The site on this RH1 domain-containing protein from Sedentaria poses a problem of mixed chemistry. Its helices present alanines, larger aliphatic side chains and aromatic rings, interspersed with aspartate and glutamate. A binder has to cover nonpolar surface while leaving those carboxylates either hydrated or paired with a polar partner.

Target sequence: MASETDTLSPVDVYDIAATIGKEFEKIIDNYGPEAVTELMPKIITVLEHLEILSNNNQKENAEISELRFSIERLQADKKAKHEERMKYEKVCSSN

Starting nanobody: QVQLVESGGGLVQPGRSLRLSCAASGYSIKFLDLAWYRQAPGKQRELVASISLGGSTNYADSVKGRFTISRDNGKNTVYLQMNSLKPEDTAVYYCNVGWLKYWGQGTQVTVSS

Structure prediction before any mutation:
């Protein structure tokens, strides 16, 4: 569901570039190379930006995953220490 | 505004090496398939080597093991390293964006003793 819009990868950007290249080929075949002279640099600029953003998103997602894993470990440790402490307090109260 | 300029050709003896360069201006080559073609007098233009935007390379059988295509996206340039040159390699060499069918002047390579 939400993952589709959050998962544009750098590989996806290169796949999009290849698809756009095939469309430029069709335009050039039908109308000549001059039909894309002004458009092609603009599209390349967009692809460069998209690659940068996808790389940044990939790095950010990796960092989020690392932090989530660390939080889970710390929560498990906290729970384990809490349960150990409650056992000690229970033993002390029985005496 | 899109321009591909070939350079590095010349007259060399058989067995020698040359390195061809193709500088692009007006756009980045990073997202483009690139290729070198050659045309000898009286012959059809033929693919020599290609490199995809993903880095995969292909070579004509007649040049495998002798020629190496490479790209430097930082310099916006594609190269063709030609080793062990033979007289049959004599041709005008053109670089090309794979789907852009525009041909420039090329660079002449002549291999003769």
């Amino acid at each position: 569901m939400a993952s589709e819009t959050d998962t544009l990868s750098p590989v996806d950007v290169y796949d999009i570039a290849a698809t756009i290249g095939k469309e430029f080929e069709k335009i050039i075949d039908n109308y000549g190379p001059e039909a894309v002279t002004e458009l092609m640099p603009k599209i390349i600029t967009v692809l460069e930006h998209l690659e940068i953003l996808s790389n940044n998103n990939q790095k950010e997602n990796a960092e989020i995953s690392e932090l989530r894993f660390s939080i889970e470990r710390l929560q498990a440790d906290k729970k384990a220490k809490h349960e150990e402490r409650m056992k000690y307090e229970k033993v002390c109260s029985s005496n | 505004q899109v321009q591909l300029v070939e350079s590095g050709g010349g007259l060399v003896q058989p067995g020698r090496s040359l390195r061809l360069s193709c500088a692009a201006s007006g756009y980045s080559i990073k997202f483009l398939d690139l290729a070198w073609y050659r045309q000898a007098p009286g012959k059809q233009r033929e693919l020599v080597a290609s490199i995809s935007l993903g880095g995969s390379t292909n070579y004509a059988d007649s040049v495998k093991g002798r020629f190496t295509i490479s790209r430097d996206n930082g310099k916006n340039t594609v190269y063709l390293q030609m080793n062990s040159l033979k007289p049959e390699d004599t041709a005008v060499y053109y670089c090309n964006v794979g789907w852009l069918k525009y041909w420039g002047q090329g660079t002449q390579v002549t291999v003769s003793s």

Residues are numbered sequentially along each chain, without an antibody numbering scheme. All structures and binding outcomes here are computed, not measured.

In the starting model, the binder's CDR1 lies against the target around I44, E48 and E51. CDR2 meets target Y14, A17 and A18, and CDR3 covers the patch around target F24. Each step alters the working design, meaning the best sequence so far.

## Step 1: S28T/L34M

Binder S28 in CDR1 touches target E48 and hydrogen-bonds to it, while binder L34 has no steady contact. It seems from the prediction that S28T/L34M is favorable to binding, and the pair enters the working design.

T28 still touches target E48 but lacks the hydrogen bond, and M34 stays off the interface. The contacts do not explain the gain, and neither change can take the credit alone.

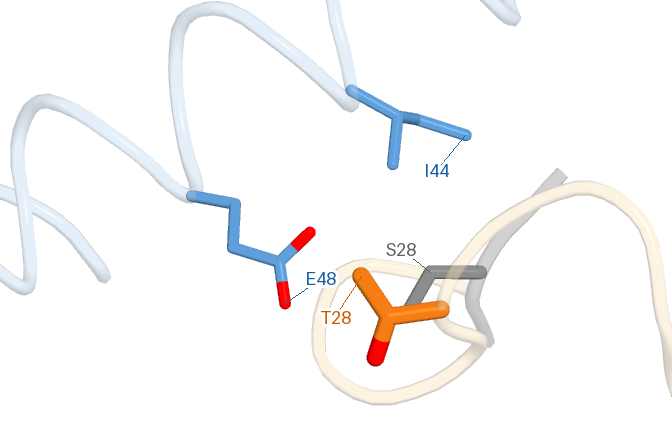
S28T beside target I44 and E48, with the old side chain gray, the new one orange and target residues blue. The close-ups each come from a single predicted structure, whose polar contacts are dashed; the text follows the consensus of the predictions, so the two can differ.

## Step 2: G54Y

Binder G54 in CDR2 has no side chain and no lasting contact with the target. The computed verdict on G54Y is that it stabilizes binding, so it is carried forward.

The tyrosine rests against target Y14 and A18, and hydrogen-bonds to target D15 and the Y14 backbone. It probably helps by extending the interface with a residue suited to both nonpolar surface and a neighboring carboxylate.

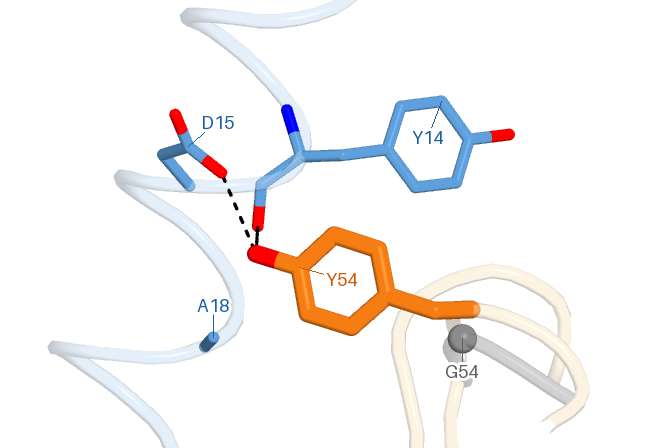
G54Y with target Y14, D15 and A18.

## Step 3: T28S/L53F

Binder T28 touches target E48, and L53 in CDR2 sits against target Y14, A17 and A18. Compared with the working design, T28S/L53F is predicted to reduce affinity sharply and is dropped.

S28 recovers the hydrogen bond to target E48, and F53 meets the same residues as leucine did. The larger, flatter ring may fit poorly against the helix, although this step alone cannot separate the changes.

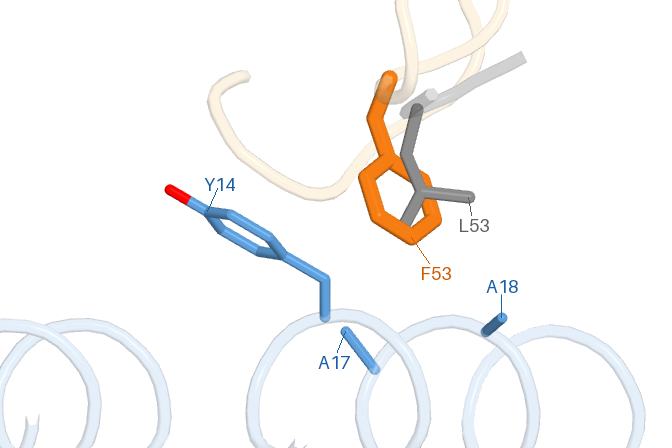
L53F with target Y14, A17 and A18.

## Step 4: L53Q

Glutamine replaces the binder leucine that covers target Y14, A17 and A18. In the L53Q variant, modelled recognition of the target is far poorer than in the working design, so leucine stays.

Q53 touches target Y14 and hydrogen-bonds to its backbone, but leaves the alanines. Binder Y54 also loses target A18, while gaining a hydrogen bond to the target D15 backbone. The new polar bonds apparently cannot repay the lost nonpolar contact.

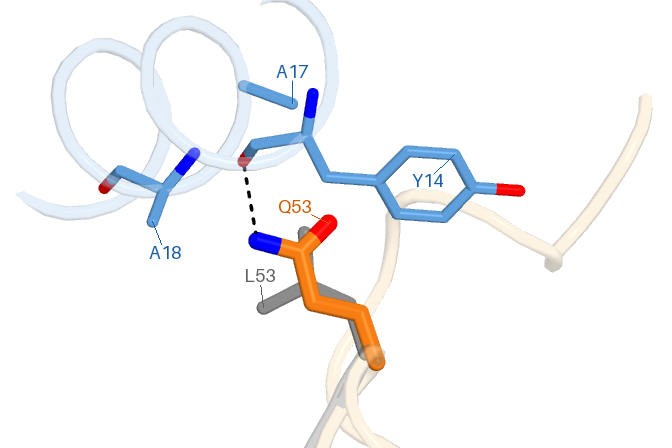
L53Q with target Y14, A17 and A18.

## Step 5: L53Y

The same leucine, against target Y14, A17 and A18, now becomes tyrosine. Placed in the working design, L53Y seems strongly unfavorable to predicted binding and is set aside.

Y53 reaches target Y14 and A18 but not A17. Its neighbor Y54 loses its packing against target Y14 and A18 and its hydrogen bond to D15. A bulky ring here probably displaces that neighbor, and gains elsewhere, including a salt bridge from binder K30 to target E48, do not compensate.

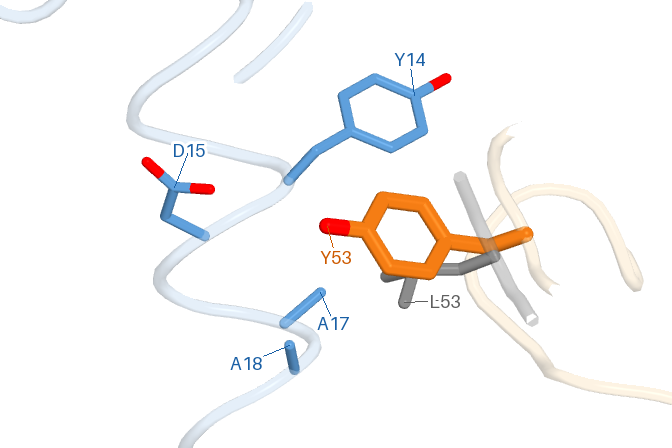
L53Y with target Y14, D15, A17 and A18.

## Step 6: T28S

Binder T28, which leans on target E48, returns to serine by itself. The computed verdict on T28S is roughly neutral for binding, and the working design keeps threonine.

Serine hydrogen-bonds to target E48 again, without evident benefit. This points to L53F as the cause of the loss in step 3. It also hints that L34M mattered in step 1, though that change is not tested alone.

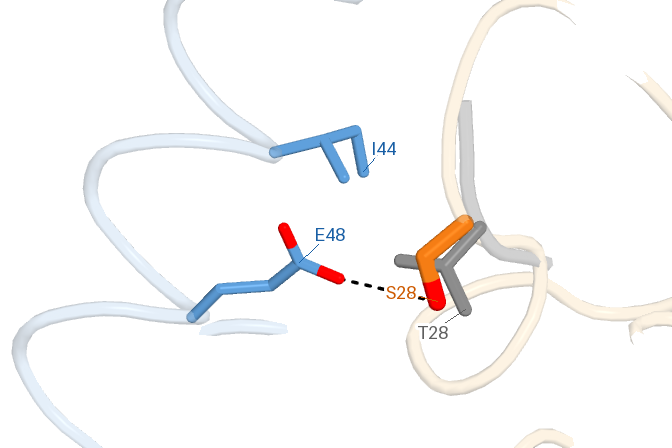
T28S with target I44 and E48.

## Step 7: Y102H

Binder Y102 in CDR3 makes no steady contact with the target. Compared with the working design, Y102H is predicted to leave affinity about the same, and it is not adopted.

Histidine likewise stays clear of the target, while binder L100 picks up target M40. Position 102 is probably too peripheral for this exchange to matter.

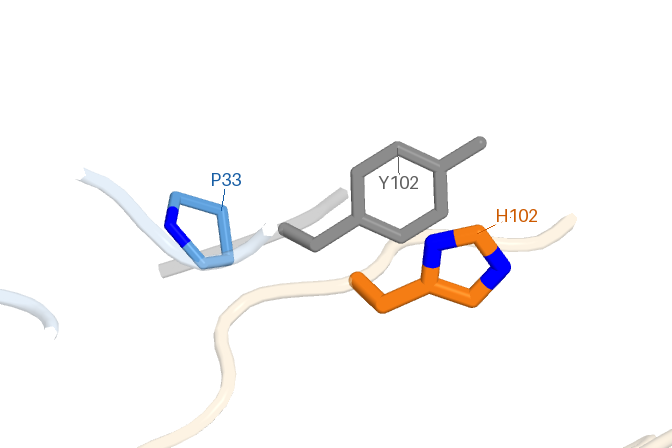
Y102H with target P33.

## Step 8: G98E/W99L

In CDR3, binder G98 has no lasting contact, while W99 spans target G21, F24, E25, I28 and M40. In the G98E/W99L variant, predicted recognition improves over the working design, and both changes are kept.

L99 retains target F24, E25 and I28, and E98 finds no steady partner. Binder L100 now covers target M40, and binder F31 gains target I44. The smaller side chain may let the loops settle more closely, but an indirect effect of the glutamate is also possible.

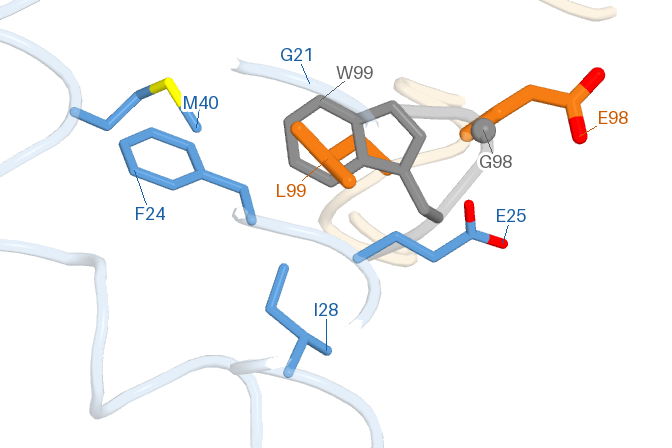
G98E/W99L with target G21, F24, E25, I28 and M40.

## Step 9: L53F/L99E

Binder L53 lies on target Y14, A17 and A18, and binder L99 on target F24, E25 and I28. It seems from the calculation that L53F/L99E is highly unfavorable to binding, and both leucines remain.

The variant cannot be placed reliably on the target, so its contacts are unknown. F53 is already suspect, and E99 would bring a negative charge to a largely nonpolar patch beside target E25. Either or both could be responsible.

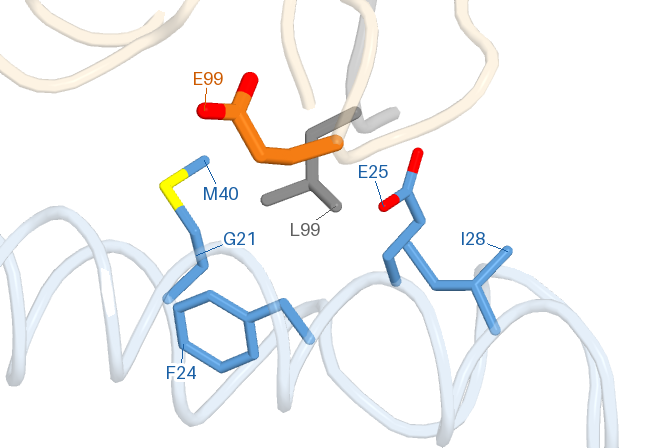
L99E with target G21, F24, E25, I28 and M40.

## Step 10: T28S/L99G

Binder T28 contacts target E48, while L99 covers target F24, E25 and I28. The modelled verdict on T28S/L99G is strongly destabilizing for binding, and the pair is discarded.

S28 hydrogen-bonds to target E48, but G99 only grazes target E25 and I28, and binder F31 loses target I44. Since T28S was about neutral earlier, the likely cause is glycine, which removes the nonpolar side chain and may loosen the loop.

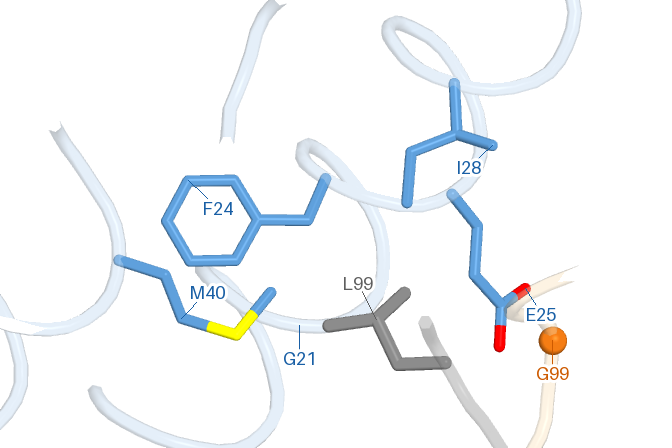
L99G with target G21, F24, E25, I28 and M40.

## Step 11: F31R

Binder F31 in CDR1 nestles among target Y14, A17, I44, L47, E48 and E51. Compared with the working design, F31R is predicted to reduce affinity greatly, so phenylalanine is retained.

No dependable bound arrangement emerges. Although arginine could in principle pair with the glutamates, its charged group is probably costly to bury among the nonpolar side chains that surround the ring.

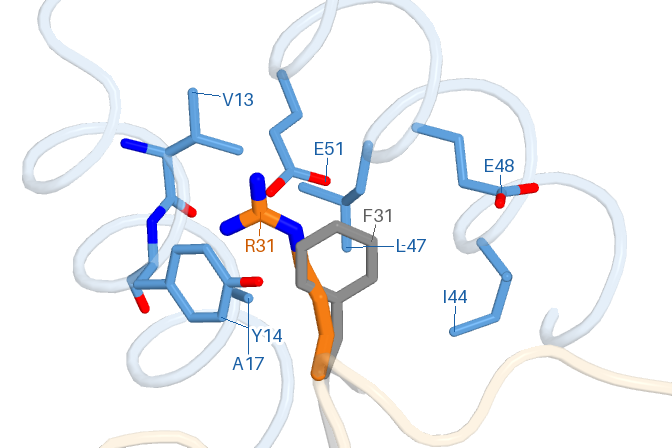
F31R laid onto the earlier design's pose, with target V13, Y14, A17, I44, L47, E48 and E51.

## Step 12: K30R

Binder K30 in CDR1 forms a salt bridge with target E51. In the K30R variant, computed recognition is poorer than in the working design, and lysine stays.

Arginine makes the same salt bridge, so the contacts do not account for the decline. Preserving a charge pair does not make a replacement equivalent.

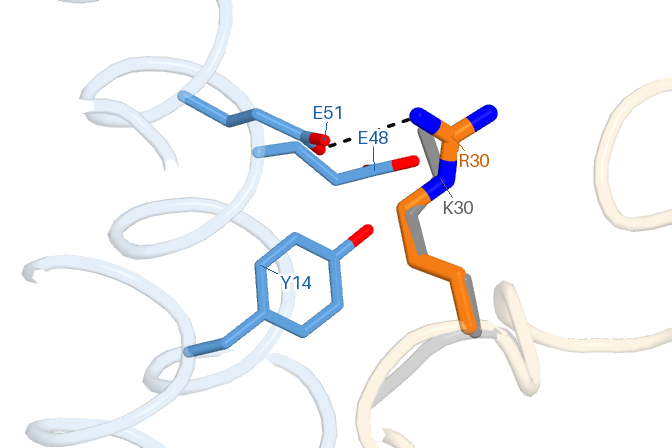
K30R with target Y14, E48 and E51.

## Step 13: L53Y/Y54E

Binder L53 and Y54 together cover target Y14, A17 and A18, with Y54 hydrogen-bonded to target D15 and the Y14 backbone. In the working design, L53Y/Y54E seems very unfavorable to predicted binding and is rejected.

Y53 touches only target Y14, and E54 holds no steady contact. Glutamate lacks the ring and may be repelled by target D15, but L53Y was already very damaging alone, so the share due to Y54E is unclear.

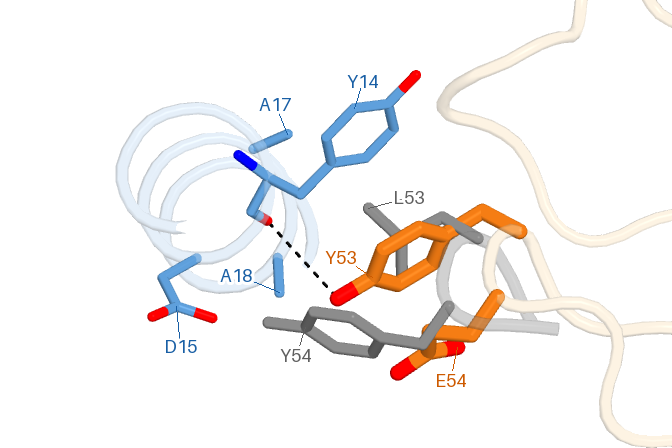
L53Y/Y54E with target Y14, D15, A17 and A18.

## Step 14: Y27I/F31S

In CDR1, binder Y27 rests on target M40, P41 and I44, and F31 fills the space bordered by target Y14, A17, I44, L47, E48 and E51. The computed verdict on Y27I/F31S is severely destabilizing for binding, and neither change is kept.

The model gives no trustworthy placement for this variant. Removing both rings probably strips away much of the loop's nonpolar contact, though their separate contributions are unresolved.

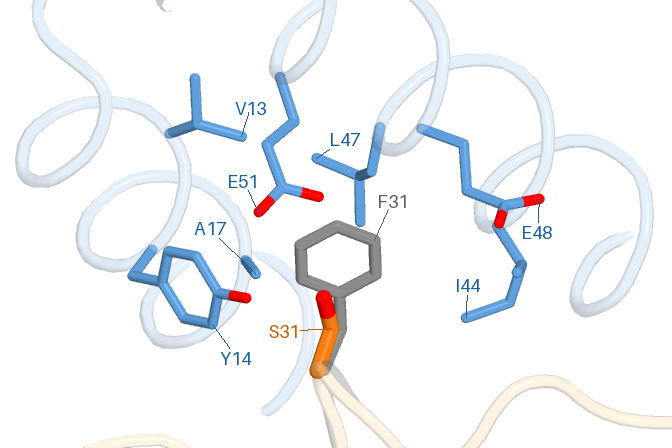
F31S laid onto the earlier design's pose, with target V13, Y14, A17, I44, L47, E48 and E51.

## Step 15: L99Y

Tyrosine replaces binder L99 over target F24, E25 and I28. Compared with the working design, L99Y is predicted to roughly preserve affinity, and leucine remains.

Y99 keeps those contacts and adds target G21, while binder L32, L100 and Y102 gain target I44, I28 and P33, respectively. This patch appears to accept either an aliphatic or an aromatic side chain, and the added contact brings no clear advantage.

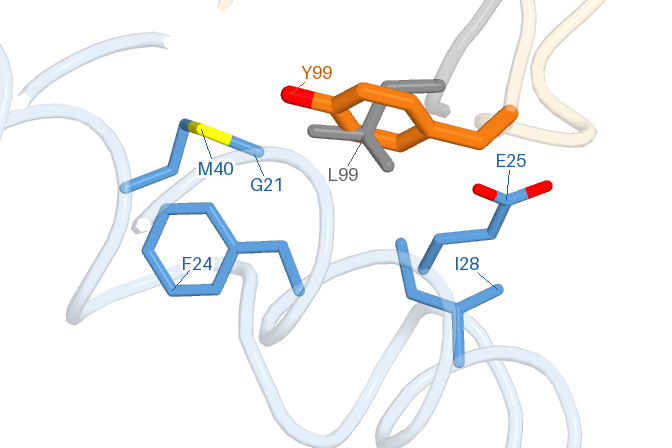
L99Y with target G21, F24, E25, I28 and M40.

## Step 16: T28R

Binder T28, next to target E48, becomes arginine. In the T28R variant, recognition is expected to be poorer than in the working design, so threonine is retained.

R28 forms a salt bridge with target E48 and lies against target I44. Meanwhile, binder F31 loses target I44 and binder Y27 loses target P41. The long side chain may intrude on the packing of these rings, costing more than the salt bridge returns.

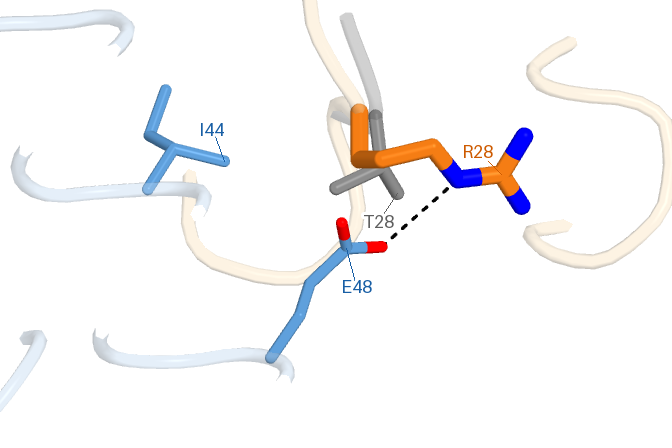
T28R with target I44 and E48.

## Step 17: T28I/L53I

Binder T28 touches target E48, and binder L53 meets target Y14, A17 and A18. It seems from the model that T28I/L53I is unfavorable to binding, and the working design is unchanged.

Binder I53 keeps leucine's partners. Binder I28 touches target E48 and I44, and F31 again loses target I44. Crowding at position 28 may recur here, or isoleucine's branching may suit position 53 less well.

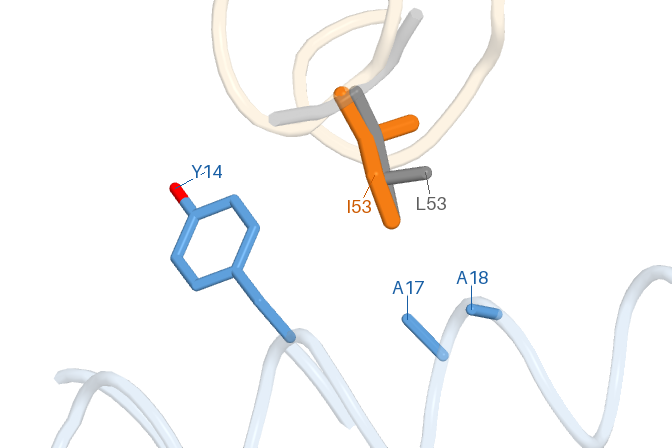
L53I with target Y14, A17 and A18.

## Step 18: F31L/L99W

Binder F31 contacts target Y14, A17, I44, L47, E48 and E51, while binder L99 contacts target F24, E25 and I28. The predicted verdict on F31L/L99W is destabilizing for binding, and the pair is not carried forward.

L31 keeps only target Y14, A17 and L47, and binder Y54 loses its hydrogen bond to the target Y14 backbone. W99 regains target G21 and M40. Leucine may underfill the space left by phenylalanine, but L99W also reverses part of step 8, so the cause remains open.

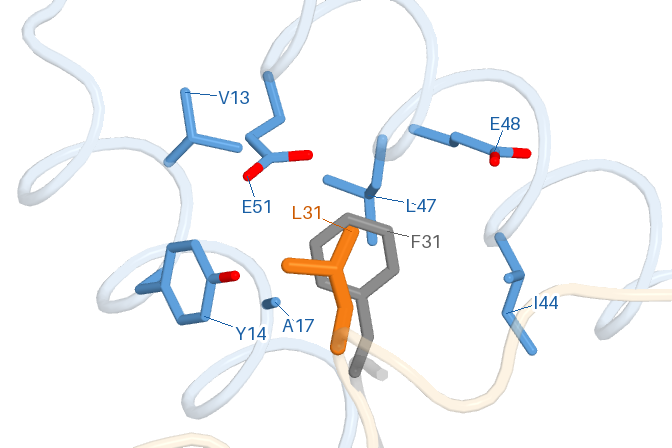
F31L with target V13, Y14, A17, I44, L47, E48 and E51.

## The resulting design

The best design overall is the one from step 8, carrying S28T/L34M/G54Y/G98E/W99L. It is predicted to bind far better than the start, with moderate confidence in the modelled interface.

Final sequence: QVQLVESGGGLVQPGRSLRLSCAASGYTIKFLDMAWYRQAPGKQRELVASISLYGSTNYADSVKGRFTISRDNGKNTVYLQMNSLKPEDTAVYYCNVELLKYWGQGTQVTVSS

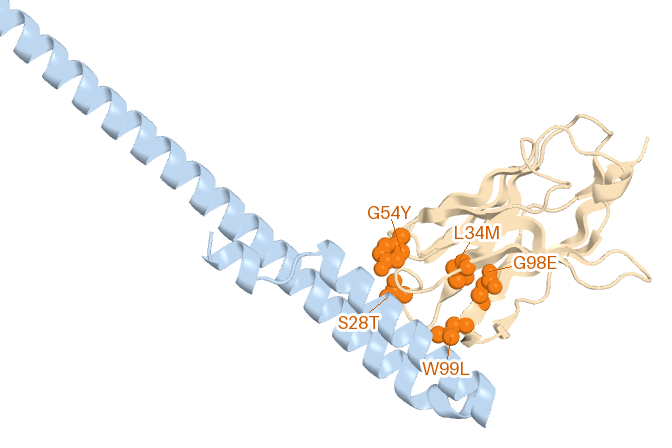
The whole final complex, with the target pale blue, the binder pale orange and side chains that differ from the start as orange spheres.

## What this target wants

The predictions favor a closely fitted nonpolar interface carried by binder positions 31, 53, 54 and 99. Phenylalanine at 31 spans the region between target Y14 and L47. Leucine at 53 suits target A17 and A18, where aromatic rings and glutamine fare much worse. Tyrosine at 54 combines packing with a hydrogen bond to target D15. Position 99 accepts leucine or tyrosine against target F24 and I28.

Around this core, binder Y27 and L100 cover the area near target M40, though neither is tested alone. At the acidic edge, the predictions prefer lysine to arginine at binder position 30, opposite target E51, and a small threonine or serine at 28, beside target E48.

They argue against arginine at binder position 31 and bulk at 28 and, less certainly because the changes were paired, against shrinking 31, placing glycine at 99, or putting glutamate at 54 or 99. An added hydrogen bond or salt bridge is not predicted to help when it comes at the expense of the nonpolar fit.